The target is a MATH domain-containing protein from Chenopodioideae, and the chain shown may be one domain of it.

Target sequence: MRCNIKVTCNAGNYSFEFTDPSKPVRTFRTRRPCHFIFEIDNYKQLVESMEIANLKYFETPDFTVGDEKWSMCIYPNGNKERQGSDYVSLYLKRLKSAGRSKEANASMKFFILEQNSDEYLVIEDLGEKHFDVRGRKWGIAQAIALDDFTDKDNGFLVDNTCTFGAEVFITSAEPSYSKMSLVNSISNYFFKIVDESSFL
Starting binder, a nanobody, numbered sequentially along the chain: QVQLQESGGGLVQPGGSLRLSCAASGTILSLSPVGWYRQAPGKERELVASIYVSGNLYYAESVEGRFTISRDNVKNTLYLQMNSLKPEDTAMYYCRDKAYGSWGQGTQVTVSS

The two are predicted to dock like this:
């Protein structure tokens, strides 16, 4: 699936991501990611435009896993504040849901297509991560070395085209809870439902 | 920590054979494209042979029919059987694990009379 690229700069989010210091596990897999695939067909121009605009990362379109919406944040020149210099950094962001606020624990896999063999590099942080209502990001600052990514013989960036992907595995969340209460009036009941929707 | 350790190089006459080995730790070779590269003096490093996760094999045109790549998943070891060696096969041979981008230290193969 090919997605249009949206480049955003969230000044308040530059220092608000978390990186697990444990080293990621790296493998290859022949099957594509089940949850999200994102192709970029003008990568050099994207990176040059980001440098001119002083942007550190761009955010992909959202995708849905479970009842949650997610996006990837991709740092083409690495998240330097988290020791990502000379790497591509990859992060997963949980997007806020309208009407309801939930915390989620999830684990994640990042994918980079190797175009010559049609296989995917899989980069996995082994621990589950806590995503709270503030929209925190978790990721891997040293996802792939820039030299490895840009070497055309490696097949990740070929003809100015590359493909990233993600899988999200929600490992624990608060159980769903519902309560029906007969209150003094229908307006109290209606406002209670509206107030719960605004907790997000 | 990924570690790749090559062995089995040496001096051999033209037409001879050698078998290179690459023992790996810190990575599982069956879960990554793995391959042999070589670098002759004054030349760029080139891919000689590889095994992809799909099981597909690759050989450079210059070695096809003479070299055989294989992997022992129990020993986590990659092999290169080199037959009908020629002087142009003289190079330092390296093992590589593509998932980590890791290289071994290399083993020298020299083909001369």
């Amino acid at each position: 699936m090919r997605c249009n690229i949206k480049v955003t700069c969230n000044a308040g989010n530059y220092s608000f991501e978390f990186t697990d210091p444990s080293k990621p596990v790296r493998t290859f897999r022949t099957r594509r990611p089940c949850h999200f695939i994102f192709e970029i067909d003008n990568y050099k121009q994207l990176v040059e435009s980001m440098e001119i605009a002083n942007l550190k990362y761009f955010e992909t379109p959202d995708f849905t896993v479970g009842d949650e919406k997610w996006s990837m944040c991709i740092y083409p020149n690495g998240n330097k504040e988290r020791q990502g210099s000379d790497y591509v950094s990859l992060y997963l962001k949980r997007l806020k849901s309208a009407g309801r606020s939930k915390e989620a624990n999830a684990s994640m896999k990042f994918f980079i297509l190797e175009q010559n063999s049609d296989e995917y590099l899989v980069i996995e942080d082994l621990g589950e991560k806590h995503f709270d209502v503030r929209g925190r990001k978790w990721g891997i600052a040293q996802a792939i070395a820039l030299d490895d990514f840009t070497d055309k013989d490696n097949g990740f960036l070929v003809d100015n085209t590359c493909t990233f992907g993600a899988e999200v595995f929600i490992t624990s969340a608060e159980p769903s809870y519902s309560k029906m209460s007969l209150v003094n009036s229908i307006s109290n009941y209606f406002f209670k439902i509206v107030d719960e929707s605004s907790f997000l | 920590q990924v570690q790749l350790q090559e062995s089995g190089g040496g001096l051999v006459q033209p037409g001879g054979s050698l078998r290179l080995s690459c023992a790996a730790s810190g990575t599982i070779l069956s879960l990554s494209p793995v391959g042999w590269y070589r670098q002759a003096p004054g030349k760029e490093r080139e891919l000689v042979a590889s095994i992809y996760v799909s099981g597909n094999l690759y050989y450079a045109e210059s070695v096809e029919g003479r070299f055989t790549i294989s992997r022992d998943n129990v020993k986590n070891t990659l092999y290169l059987q080199m037959n009908s060696l020629k002087p142009e096969d003289t190079a330092m041979y390296y093992c590589r694990d593509k998932a980590y981008g890791s290289w071994g230290q290399g083993t020298q193969v020299t083909v001369s009379s």

Every structure and every binding effect described here was computed from models, not measured, and should be read as a prediction.

Trial 1 combined two substitutions, Y52M in CDR2 and R96G in CDR3. The pair scored far below the starting design, which stayed the working design. Before the change, the binder's Y52 packed against the target's S117, while R96 formed a salt bridge with D148 and a hydrogen bond to N154. The double variant gave no reliable placement on the target, so no new contacts can be described. Glycine has no side chain with which to replace arginine's charge, a likely part of the loss, but the pair alone cannot divide the blame.

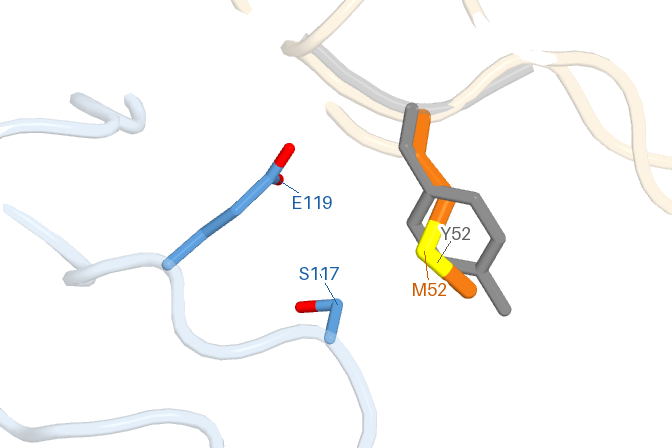
Y52M, with the old side chain in gray, the new one in orange and target residues S117 and E119 in blue, laid onto the earlier design's pose. Throughout, dashed lines are the polar contacts of just the one model drawn; a bond that most other predictions lack is treated as absent in the text.

Trial 2 paired V53R in CDR2 with A99Y in CDR3. Predicted binding was much weaker, and the working design was kept. V53 had packed on the target's F28 and used its backbone to hydrogen-bond E119; A99 had sat against R26, T27 and F28. The model could not settle on a binding pose for the variant. Both new side chains are much bigger than the ones they replaced, so crowding is a reasonable inference, though which of the two did more harm is unknown.

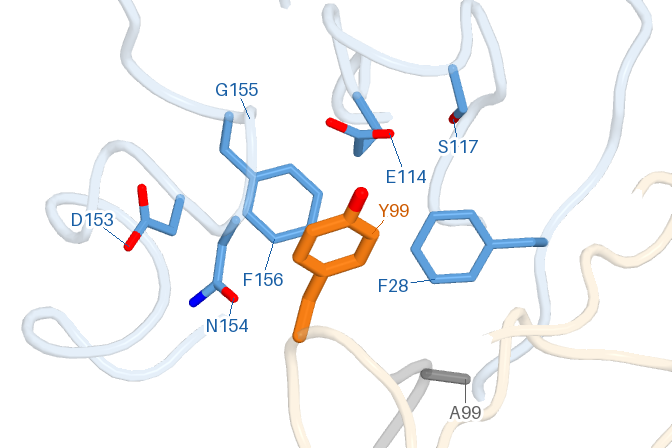
A99Y, laid onto the earlier design's pose, with target residues F28, E114, S117, D153, N154, G155 and F156.

Trial 3 tested S54Y in CDR2, a far poorer predicted binder than the working design, which did not change. The backbone of S54 had hydrogen-bonded E119 of the target. The new tyrosine instead packed on T30 and hydrogen-bonded it, and the binder's K98 gained packing on F156. In exchange, the backbone hydrogen bonds to E119 from both S54 and its neighbor V53 disappeared. The bulky ring probably displaced this stretch of CDR2, and the new contacts did not make up for it.

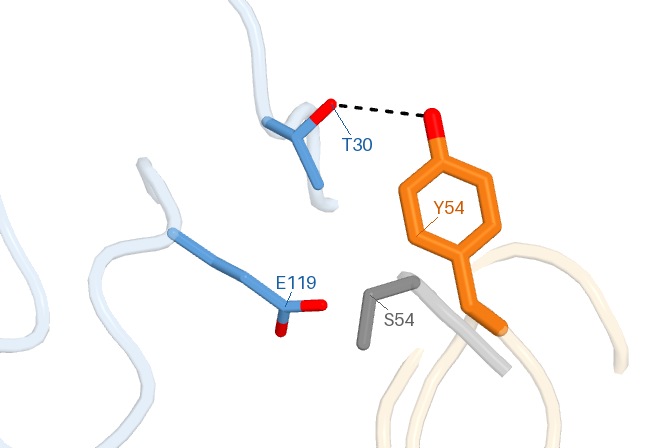
S54Y beside target residues T30 and E119.

Trial 4 made the substitution Y100E in CDR3. It was predicted to weaken binding greatly, so the working design stood. The side chain of Y100 had hydrogen-bonded the backbone of the target's R26 and packed on that residue. With glutamate there, no dependable pose emerged. Glutamate's negative charge might seem a match for an arginine, but it lacks the aromatic ring, whose packing surface was probably important.

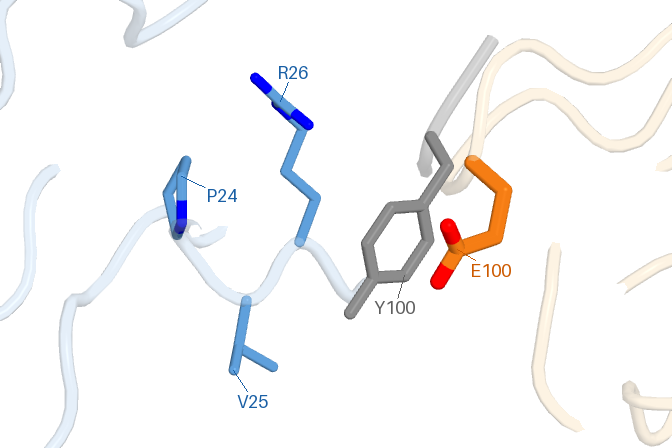
Y100E near target residues P24, V25 and R26.

Trial 5 changed R96 alone, to serine: R96S. The variant scored far below the working design and was not carried forward. The arginine's salt bridge with D148 and hydrogen bond to N154 were at stake, and the model lost its confident placement without them. Serine is polar but short and uncharged, so it cannot form that salt bridge. This result also makes the loss of R96 a likely contributor to the failure of Y52M with R96G.

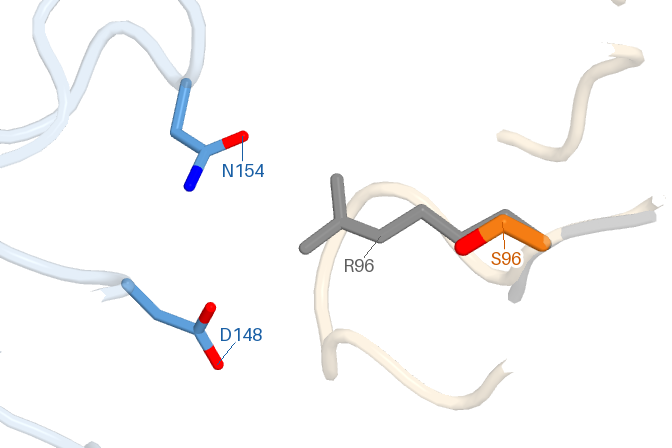
R96S, laid onto the earlier design's pose, with target residues D148 and N154.

Trial 6 introduced G101S in CDR3. Predicted binding was stronger, and the variant became the working design. G101 had made only marginal contact with the target's D148, whereas S101 hydrogen-bonded it. At the same time, the salt bridge between R96 and D148 was lost from the model. Serine's added polar group offers a plausible reason for the gain, but the contacts do not show why it should outweigh a lost salt bridge.

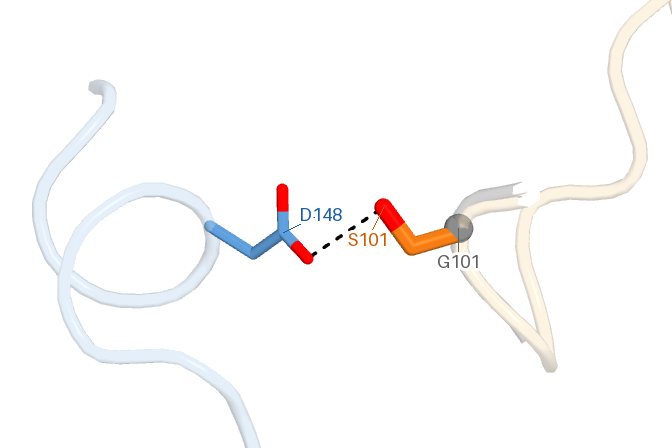
G101S facing target residue D148.

Trial 7 brought together V53I in CDR2 and Y100D in CDR3. Together they were predicted to weaken binding severely, and the working design, now carrying S101, was retained. V53 had been packing on F28 and T30 of the target, with its backbone hydrogen-bonded to E119, and Y100 had been holding R26. No trustworthy pose remained. Since Y100E had already failed alone, losing the tyrosine is a likely cause; the effect of V53I cannot be separated.

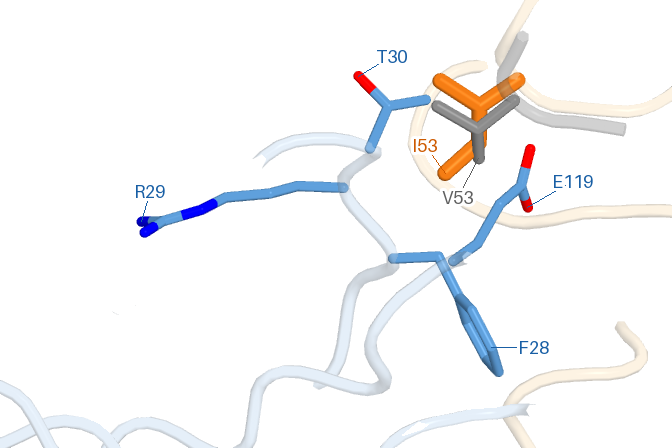
V53I, laid onto the earlier design's pose, with target residues F28, R29, T30 and E119.

Trial 8 tried Y52T in CDR2. It scored about level with the working design and was not adopted. Y52's packing on S117 gave way to faint contact between T52 and the target's S117 and E119. Threonine is much smaller than tyrosine, which fits the reduced contact, and the unchanged outcome suggests that the tyrosine ring was contributing little here.

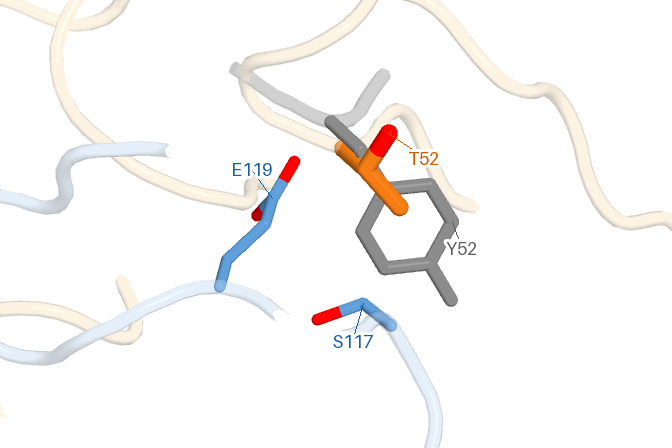
Y52T beside target residues S117 and E119.

Trial 9 joined S32D in CDR1 to S54D in CDR2. This was a far poorer predicted binder, and the working design remained in place. S32 had only grazed the target's F28, while S54 had given E119 a backbone hydrogen bond. The variant had no well-defined pose. Adding negative charge near the acidic E119 may have caused repulsion, but the two substitutions were not tested separately.

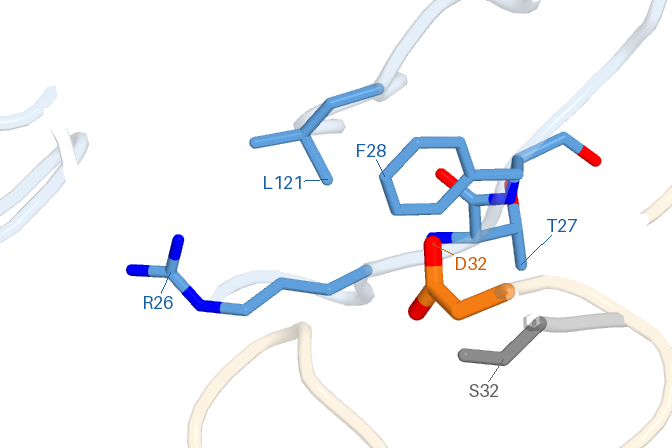
S32D, laid onto the earlier design's pose, with target residues R26, T27, F28 and L121.

Trial 10 put asparagine at position 31 of CDR1: L31N. Predicted binding was far weaker, and the substitution was dropped. L31 had packed on the target's T27 and shared a backbone-to-backbone hydrogen bond with F28. The modelled interface became too uncertain to interpret. Replacing a greasy side chain with a polar one probably cost favorable packing.

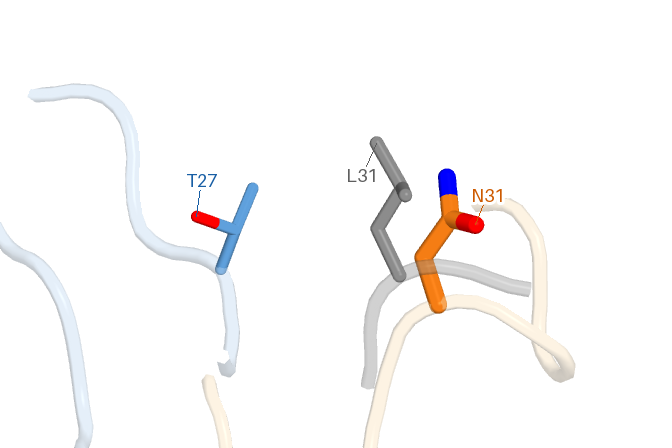
L31N next to target residue T27.

Trial 11 substituted A99F in CDR3, and the result scored far below the working design, which was left unaltered. A99 had been nestled against R26, T27 and F28 of the target. Phenylalanine yielded no secure pose. It is hydrophobic, as alanine is, so its much greater size is the likelier problem, in line with the earlier failure that included A99Y.

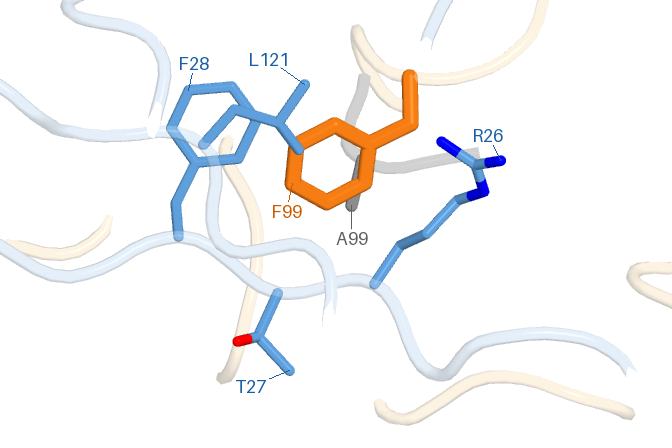
A99F, laid onto the earlier design's pose, with target residues R26, T27, F28 and L121.

Trial 12 made V53L in CDR2. Despite the modest chemical change, it was predicted to weaken binding greatly, and V53 was kept. L53 still packed on F28 and T30, added R29, and preserved the backbone hydrogen bond to E119. Yet the whole binder shifted: Y37 and L47 picked up contacts with N154 and D153, while L31 lost its contacts with T27 and F28, and A99 lost T27. Leucine's slightly larger side chain may have prompted the shift, though the local contacts alone would not have foretold so large a drop.

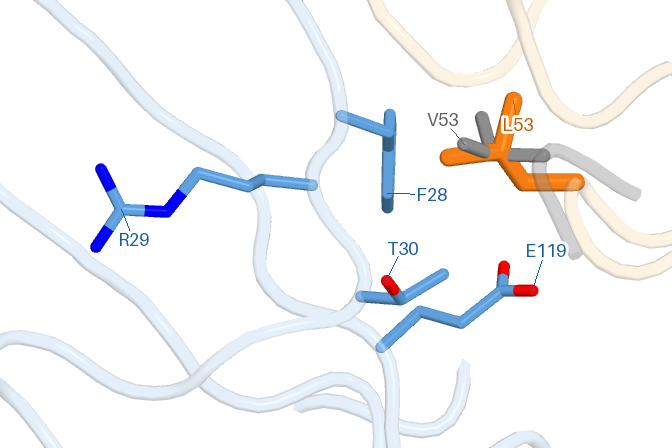
V53L among target residues F28, R29, T30 and E119.

Trial 13 combined P33Q in CDR1 with Y52T in CDR2. The pair was a better predicted binder and became the working design. P33 had packed on the target's F28; Q33 kept that packing and added hydrogen bonds to S117 and E119. T52 also hydrogen-bonded E119. Nearby, S32 gained hydrogen bonds to T27 and to the backbone of F28, while L31 lost its contacts with those two residues. Glutamine's polar side chain suits this polar patch. Y52T alone had brought no gain, so the improvement depends on P33Q, either by itself or in combination with T52.

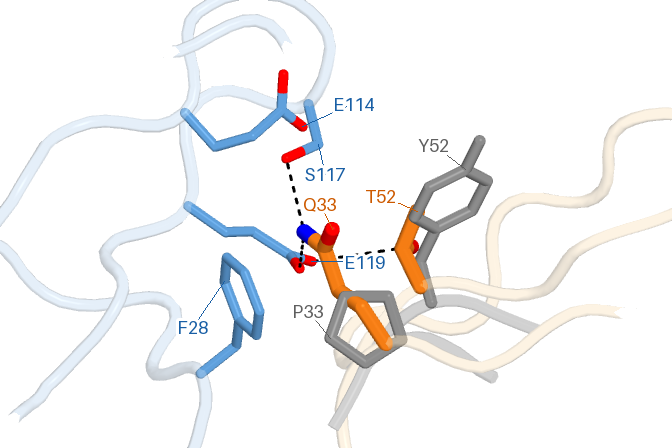
P33Q and Y52T with target residues F28, E114, S117 and E119.

Trial 14 replaced S32 in CDR1 with threonine, S32T. Predicted binding fell sharply, and S32 stayed. The serine had hydrogen-bonded T27 and the backbone of F28, and had packed on both residues. T32 retained only the packing on F28. Threonine can also hydrogen-bond, so its extra bulk, not a loss of polarity, is the likelier difference.

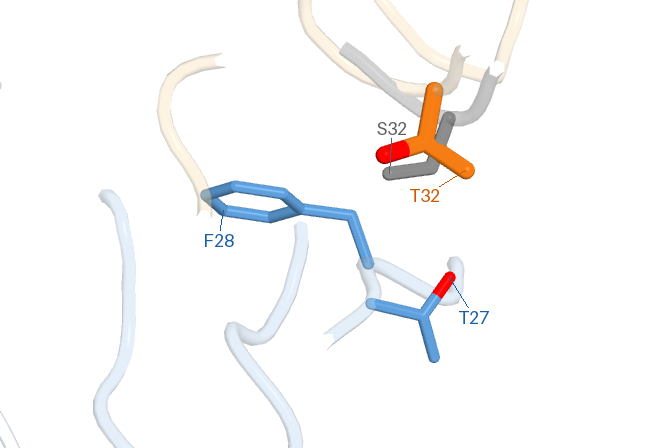
S32T beside target residues T27 and F28.

Trial 15 returned position 101 in CDR3 to glycine: S101G. It scored above the working design and replaced it. S101 was by then only brushing D148, and G101 did the same, so little was given up there. The hydrogen bond from S32 to T27 vanished as well. These contacts do not explain the gain, but they do show that the benefit of serine at 101 depended on the rest of the binder.

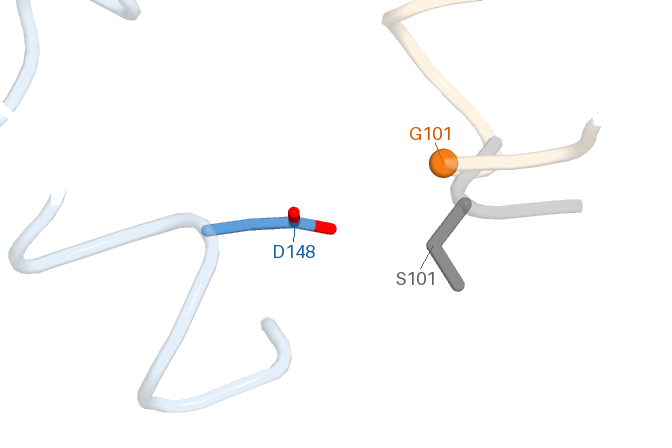
S101G near target residue D148.

The best design overall is the one from trial 15, predicted to bind far better than the start, from which it differs only by P33Q and Y52T.

Final binder: QVQLQESGGGLVQPGGSLRLSCAASGTILSLSQVGWYRQAPGKERELVASITVSGNLYYAESVEGRFTISRDNVKNTLYLQMNSLKPEDTAMYYCRDKAYGSWGQGTQVTVSS

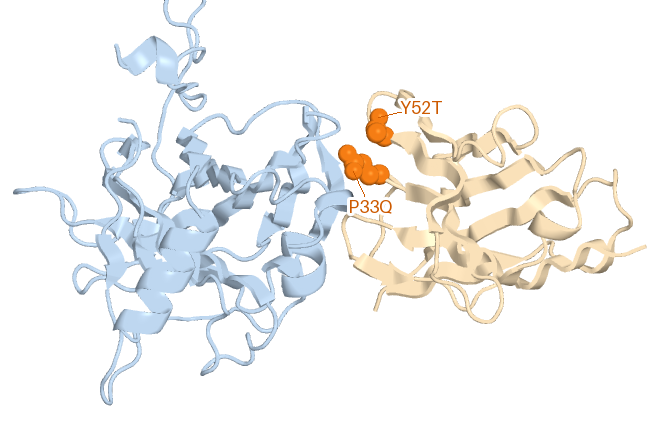
The whole final complex, with the target in pale blue, the binder in pale orange and the side chains that differ from the start as orange spheres.

The predictions favor a binder that meets this target's acidic residues with basic or polar groups and keeps small side chains where the fit is close. In CDR3, R96 pairs with D148 and N154, and its replacement by serine was costly. K98 forms a salt bridge with E114 and also reaches N154, F28 and F156; it was never varied, so its importance is inferred from contacts alone. Y100 should stay aromatic: glutamate failed there, and aspartate failed in a pair. A99 should stay small, since phenylalanine failed alone and tyrosine failed alongside V53R. Position 101 tolerates glycine or serine, with the preference set by context.

In CDR2, V53 packs on F28 and T30, and its backbone, like that of S54, hydrogen-bonds E119. Leucine at 53 and tyrosine at 54 were each harmful alone; isoleucine or arginine at 53 and aspartate at 54 were tested only in failing pairs. Threonine at 52 is acceptable, and it hydrogen-bonds E119 when Q33 is present.

In CDR1, glutamine at 33 can cover F28 while reaching S117 and E119. Serine at 32 is best left alone, as threonine was harmful and aspartate failed in a pair. L31 is less clear: asparagine was damaging, yet the improved design did without leucine's original contacts. Above all, the predictions advise against bulk at 54 and 99, against giving up the positive charge at 96, and against adding acidic side chains close to E119.